# Shaping a nanobody against a helix-turn-helix domain protein

A surface that mixes exposed hydrocarbon with acidic side chains poses a chemical problem: a binder must cover the greasy parts without stranding charges away from water. Such a site lay on this target, a helix-turn-helix domain protein from Alienimonas californiensis. Every structure here was a prediction, and effects on binding were inferred by computation, without any measurement.

Target sequence: MLSPFPPVESNDPFRVLLTPREAADVLGISERKLRDVTVPHGNLPRVMVGRCVRYRPAALEAWAAGREEAAAGDD

Starting nanobody: QVQLQESGGGTVQPGGSLKLSCSAAPESFRKLGFTGWFRQAPGQEREFVAGITKTLRLTYYADSVKGRFTISRDNAMNAVYLQMNSVKAEDTAVYYCAAVTDLPESSSPEDFDYWGQGTQVTVSS

Predicted starting complex, target first:
């Protein structure tokens, strides 16, 4: 996505992708558990770079936020 | 309607440190999924400095400040802080707190819905 302001440099912090190990560390879970919650087995989105699975930090944040609300229940 | 209140701006020597704060009312702050800082020097466009997410506290930094600035979020104080270390003359700018209830798609100011009034940071010897 191109910004309507000056072009975002190639190293825009919002374009960083995480490896499965990094994503698992961020979420505090094992890589095996990460795979289980990742599409298609679960609902955590992934990005495929060739054969490599990657994760957007924003996807991890949104997934965690949704699970936090579900655990808190309806109130 | 979210009101962001900034504080901590001022004059600092090159190589020095300064800490900026951005706060909001508890009800408003809890709704902010991403809060961060932009800065604008005279004659320049606003540029993203740093930001932090609500739940995982994932941090984002512009390359120009990595290793020197640290962003943090304190839910008990309903505030986000920018610790500025090893400051340089090029850090002189008005610093704006900015936030959005979701997550921004980019470092563009257009992706942020709420803005503070700005606080001046001046690095001078």
């Amino acid at each position: 996505m191109l910004s309507p302001f000056p072009p975002v440099e190639s190293n825009d912090p919002f374009r960083v992708l995480l490896t499965p190990r990094e994503a698992a560390d961020v979420l505090g879970i094992s890589e095996r558990k990460l795979r289980d919650v990742t599409v298609p087995h679960g609902n955590l989105p992934r990005v495929m770079v060739g054969r490599c699975v990657r994760y957007r930090p924003a996807a991890l944040e949104a997934w965690a936020a949704g699970r936090e609300e579900a655990a808190a229940g309806d109130d | 309607q979210v009101q962001l209140q900034e504080s901590g701006g001022g004059t600092v020597q090159p190589g020095g440190s300064l800490k900026l704060s951005c706060s909001a009312a508890p009800e408003s702050f809890r709704k902010l999924g991403f809060t961060g800082w932009f800065r604008q020097a005279p004659g320049q466009e606003r540029e993203f400095v740093a930001g932090i997410t609500k739940t995982l506290r994932l941090t984002y930094y512009a390359d120009s400040v990595k290793g020197r600035f640290t962003i943090s979020r304190d839910n008990a104080m309903n505030a986000v802080y920018l610790q500025m270390n090893s400051v340089k003359a090029e850090d002189t700018a008005v610093y704006y707190c900015a936030a959005v209830t979701d997550l921004p798609e980019s470092s563009s100011p257009e992706d942020f819905d709420y803005w503070g009034q700005g606080t001046q940071v001046t690095v001078s010897s």

Positions are numbered sequentially along each chain, without an antibody numbering scheme. In the starting model, the binder's F34, F48, Y60 and P104 gathered around target F14, and its S107 hydrogen-bonded to target D12. Binder residues 53 to 56, in CDR2, hydrogen-bonded to target E61, while L56 also rested against target L27, L60 and A64.

Each candidate was compared with the parent, the best design up to that point. All changes were in the binder.

## CDR2 and the CDR3 rim

Assuming the binder acquired T55Y, the complex was predicted to be about as stable as before. The threonine had hydrogen-bonded to target E61 through both backbone and side chain. Tyrosine kept the backbone bond and reached target E68, but lost the side-chain bond, and binder S107 lost its bond to target D12. Gains and losses may have cancelled, and T55 stayed.

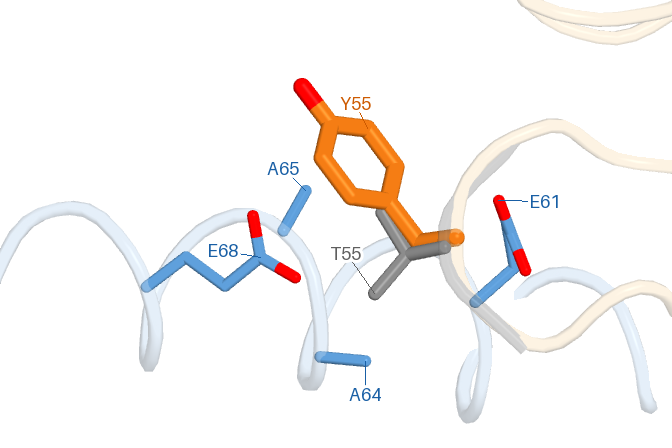
T55Y near target E61, A64, A65 and E68, with the old side chain gray, the new one orange and target residues blue. Each close-up shows one of several predicted models, with close polar atoms joined by dashes; only those that persist from model to model count as bonds in the text.

S106W was likely a wash. This CDR3 serine had only grazed target D12 and F14, whereas tryptophan lay against D12 and R15. The added contact with these charged residues brought no clear predicted benefit, and the change was dropped.

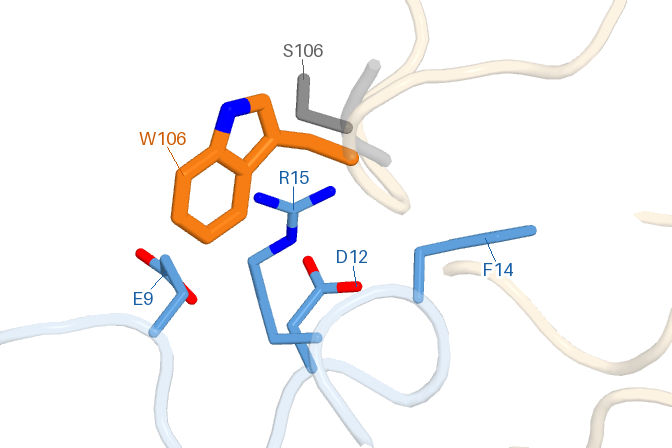
S106W beside target E9, D12, F14 and R15.

With L58M/S106Y, the model pointed to tighter binding. Methionine kept the leucine's contacts with target V26 and P57 and extended to E61, while tyrosine settled against target D12 and R15. Binder L56 also gained target V26, and L103 gained P57. A flexible methionine may have fitted the nonpolar patch better, but neither change was tested alone. Both entered the parent.

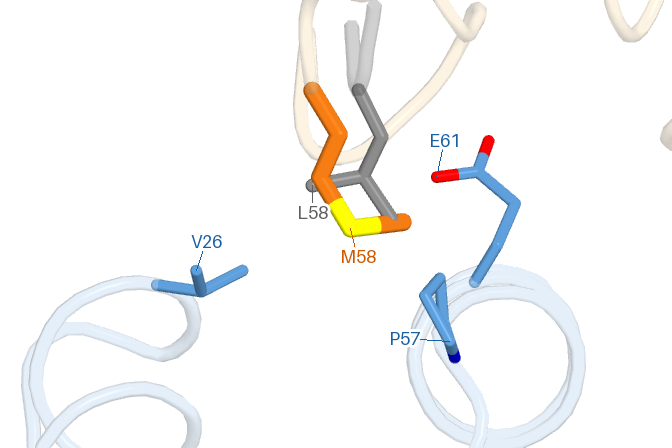
L58M beside target V26, P57 and E61.

## Around target E61

Given T53E/L103I, the complex was expected to be far less stable, and no reliable pose emerged. In the parent, T53 hydrogen-bonded to target E61, and L103 covered target P57, A58 and E61. Replacing a hydroxyl with a carboxylate beside E61 could cause repulsion, although the isoleucine may also have contributed.

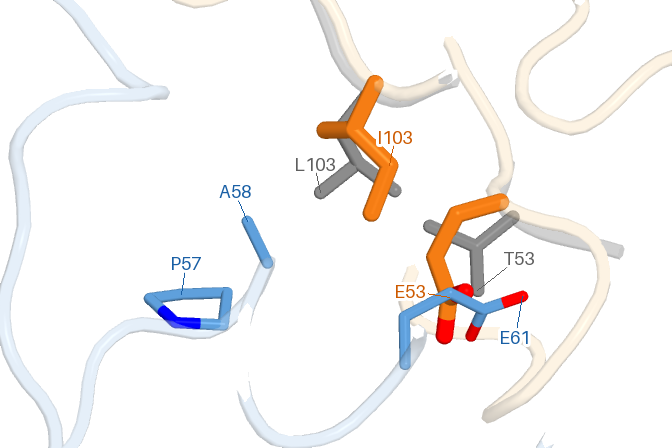
T53E/L103I laid onto the parent's pose, near target P57, A58 and E61.

T55K was likely a major setback, again without a trustworthy pose. Lysine might seem a natural partner for target E61 and E68, but it gave up the threonine's compact hydroxyl. Since tyrosine had been tolerated here, neither bulk nor the lost side-chain bond explained the result, and the cause remained unclear.

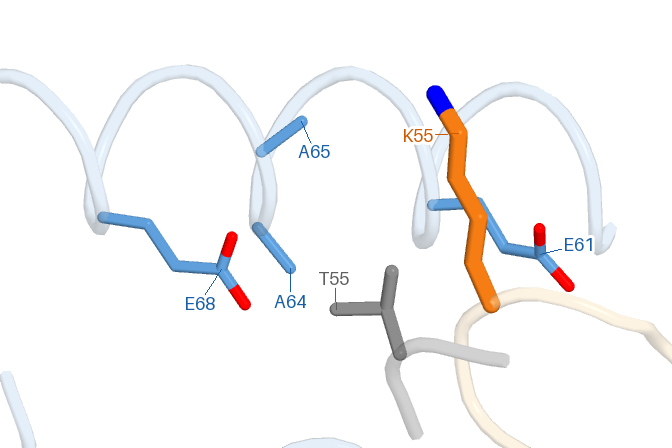
T55K near target E61, A64, A65 and E68.

## CDR1 against target F14

Introducing F34W gave much looser predicted binding. Phenylalanine had contacted target F14, and tryptophan reached P13 as well, but the pose shifted. Binder F48 left target F14, L103 left P57, and S107 lost a hydrogen bond to D12. The larger ring apparently displaced its neighbors.

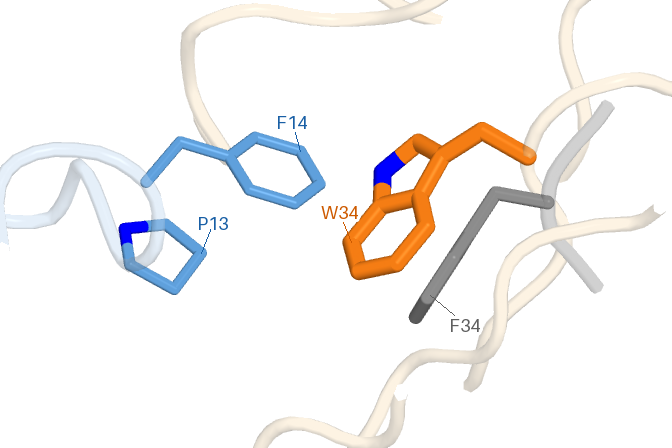
F34W beside target P13 and F14.

With F34Y, the modelled complex was less stable. The ring still met target F14, yet the pose moved again, separating binder F48 from F14 and breaking the bonds from S107 to target D12. Even an added hydroxyl seemed hard to accommodate, so F34 stayed.

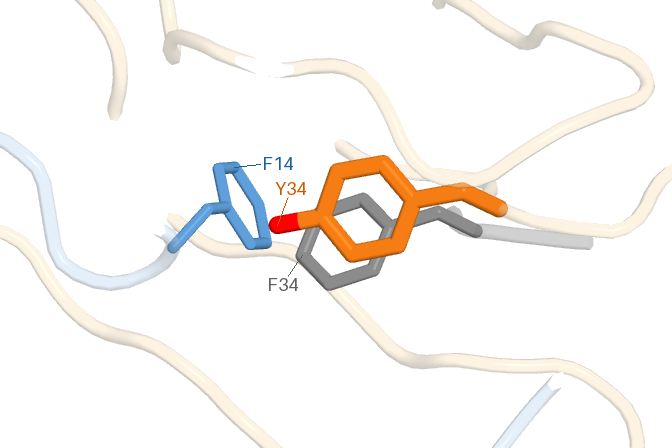
F34Y beside target F14.

## The target's helical face and its borders

M58D/L103I was likely a severe setback, and the binder could not be placed with confidence. Methionine had lain across target V26, P57 and E61, so aspartate would have offered a charge to a nonpolar patch with an acid beside it. That was a plausible cause, but its effect could not be separated from that of L103I.

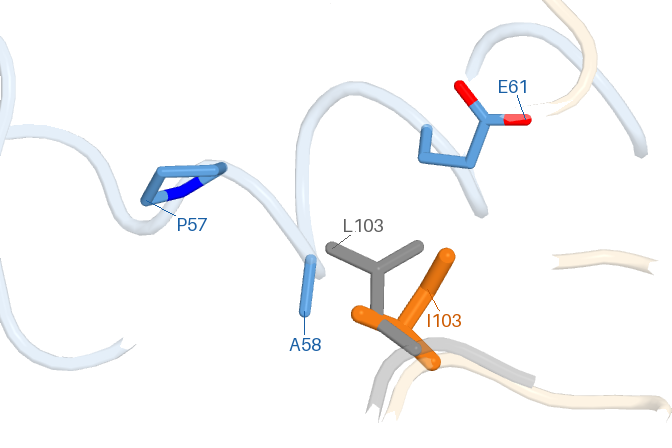
L103I laid onto the parent's pose, near target P57, A58 and E61.

On introducing G33R, predicted binding held steady. The CDR1 glycine had only brushed target E61, and arginine merely skimmed E61, A62, A65 and E69. Being near acids evidently did not ensure a salt bridge, and the parent was retained.

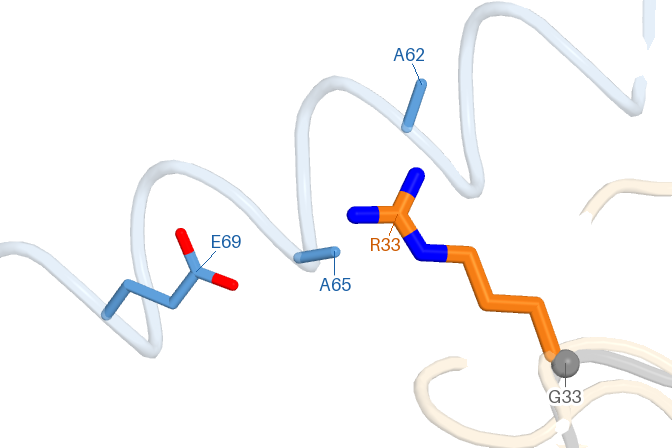
G33R near target A62, A65 and E69.

Assuming Y60G/L103I, the complex was computed to be less stable. Glycine scarcely reached target P13 and F14, which the tyrosine had covered, and isoleucine lost target P57. Binder F48 and P104 also came away from target F14, and Y106 from D12. Removing the ring may have loosened the whole cluster, though the blame could not be divided. A pose did survive with I103, suggesting that its partners had mattered in the earlier pairs.

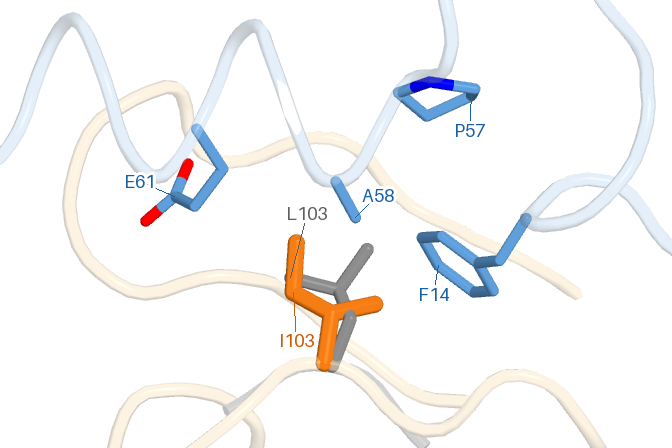
L103I near target F14, P57, A58 and E61, with the parent laid onto the new pose.

T53S was likely an improvement. Serine kept both the threonine's hydrogen bond and its close contact with target E61, so the contacts did not explain the gain. Shedding a methyl group may have let the hydroxyl sit more comfortably. S53 was carried forward.

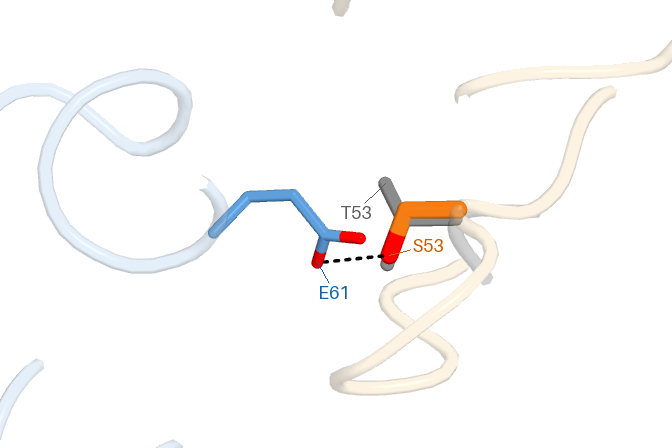
T53S beside target E61.

## Between target F14 and P57

With Y60R, the model indicated much looser binding. Arginine formed a salt bridge with target D12 and still touched F14, but gave up P13. Binder F48 lost target F14, while S53 and L103 lost close contact with E61. The new charge pair apparently could not replace a ring that supported the surrounding fit.

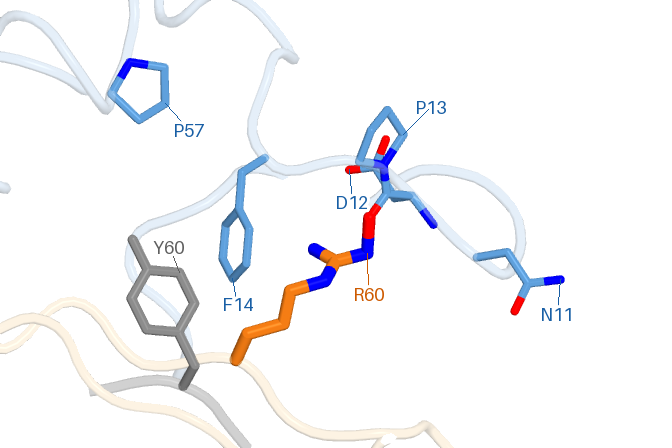
Y60R among target N11, D12, P13, F14 and P57.

Given L103E, the complex was expected to be about as stable as before. Glutamate kept target A58 and E61, lost P57, and brought like charges close together at E61. Meanwhile, binder F48 gained target P13 and Y60 gained P57, perhaps compensating. An acid near E61 was thus tolerable at this position, but it was not adopted.

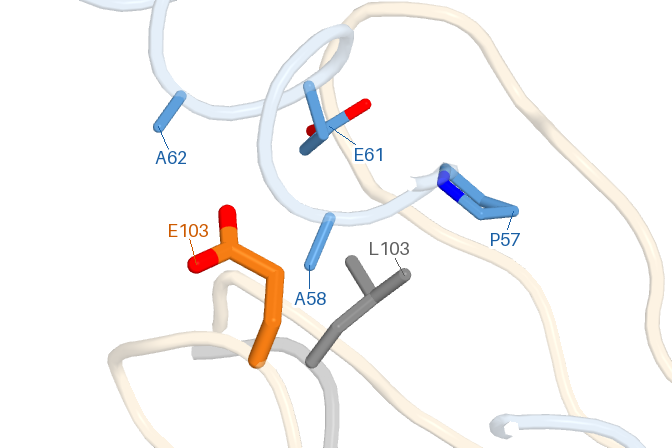
L103E near target P57, A58, E61 and A62.

L103F was likely a step forward. Phenylalanine preserved the leucine's contacts with target P57, A58 and E61 and also reached F14, which binder F112 now touched too. The ring seemed to join the helical patch to the aromatic cluster, and F103 entered the parent.

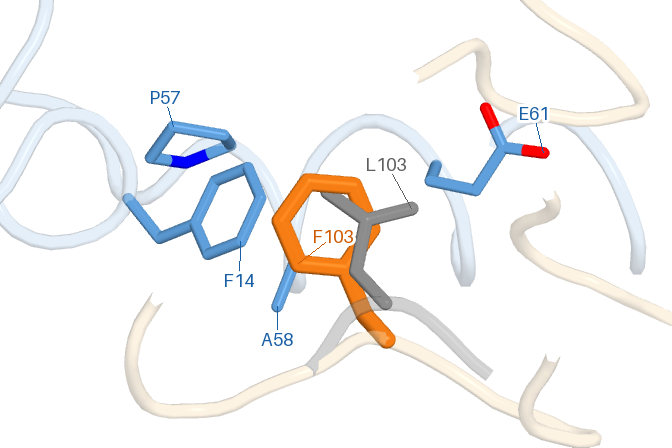
L103F among target F14, P57, A58 and E61.

## The hydrogen bonds to target E61 and D12

Introducing S53D/T55Y led to far looser predicted binding, with no dependable pose. Both original hydroxyls had bonded to target E61. Because T55Y alone had been neutral in the starting design, suspicion fell on the aspartate facing E61, echoing the candidate with T53E. Losing both hydroxyl bonds together could also have mattered.

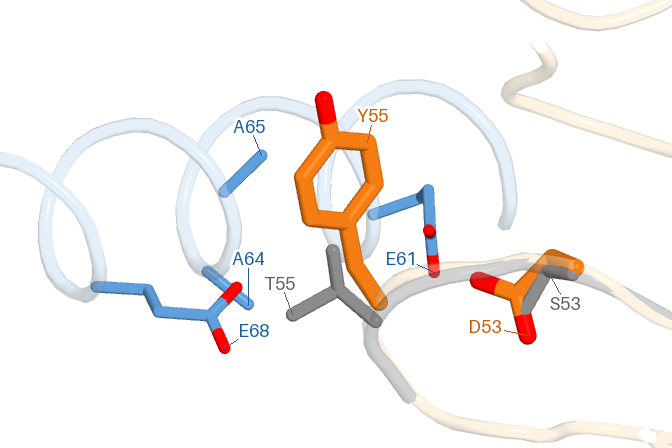
S53D/T55Y laid onto the parent's pose, near target E61, A64, A65 and E68.

With Y60M/S107Q, the modelled complex was less stable. Methionine kept target P13 and F14 and added P57. Glutamine retained the backbone bond to target D12 but lost the serine's side-chain bond, and binder F112 withdrew from target F14. Either the missing ring or the missing hydroxyl could have been responsible, and the parent stood.

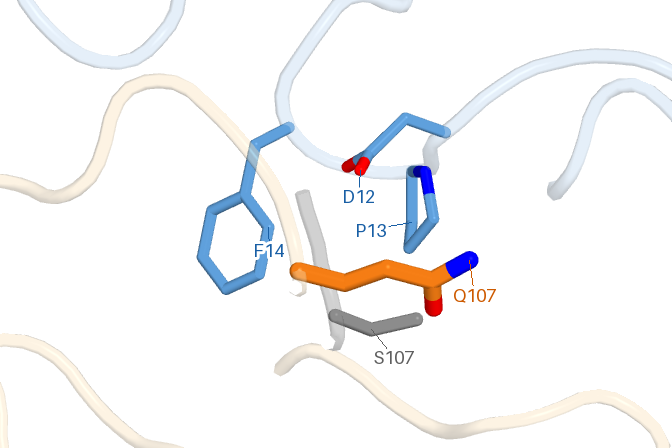
S107Q beside target D12, P13 and F14.

Y60R/S107V was likely a large setback. Arginine lay against target P13 and F14, this time without a salt bridge. Valine touched only P13, giving up F14 and the serine's bonds to target D12. Binder F48, P104 and F112 all lost target F14. Y60R alone had already fared badly in an earlier parent, so the valine's share was uncertain.

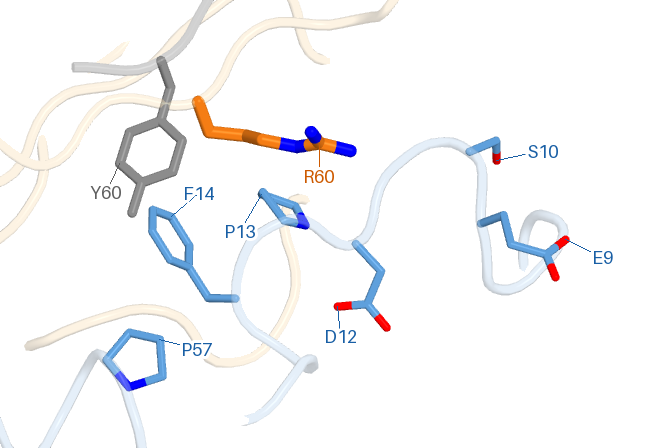
Y60R near target E9, S10, D12, P13, F14 and P57.

## What the target asks of a binder

The best design carried T53S/L58M/L103F/S106Y, and was predicted to bind far better than the starting nanobody, with a confidently modelled interface.

Final nanobody: QVQLQESGGGTVQPGGSLKLSCSAAPESFRKLGFTGWFRQAPGQEREFVAGISKTLRMTYYADSVKGRFTISRDNAMNAVYLQMNSVKAEDTAVYYCAAVTDFPEYSSPEDFDYWGQGTQVTVSS

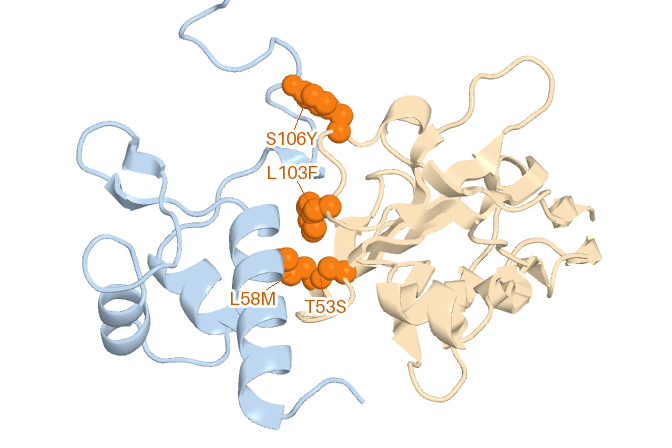
The final complex, with the target pale blue, the binder pale orange and side chains differing from the start as orange spheres.

The predictions favored a close-fitting, largely aromatic cluster around target F14: phenylalanine at binder positions 34 and 103 and tyrosine at 60, supported by F48, P104 and F112. Binder L56 and M58 supplied nonpolar cover for the patch around target V26 and P57.

For the target's acids, the models favored small hydroxyl side chains and backbone hydrogen bonds, with binder S53 and T55 at target E61 and binder S107 at target D12. Binder Y106 lay along target E9, D12 and R15, although its benefit was seen only together with M58.

The predictions argued against enlarging binder F34, removing the ring at 60, or placing lysine at 55. Acids at 53 and 58 also looked risky, though they appeared only in paired changes. No added charge improved predicted binding, even when it formed a salt bridge, so the models favored completing the cover over F14 while preserving the neutral hydrogen-bond partners of E61 and D12.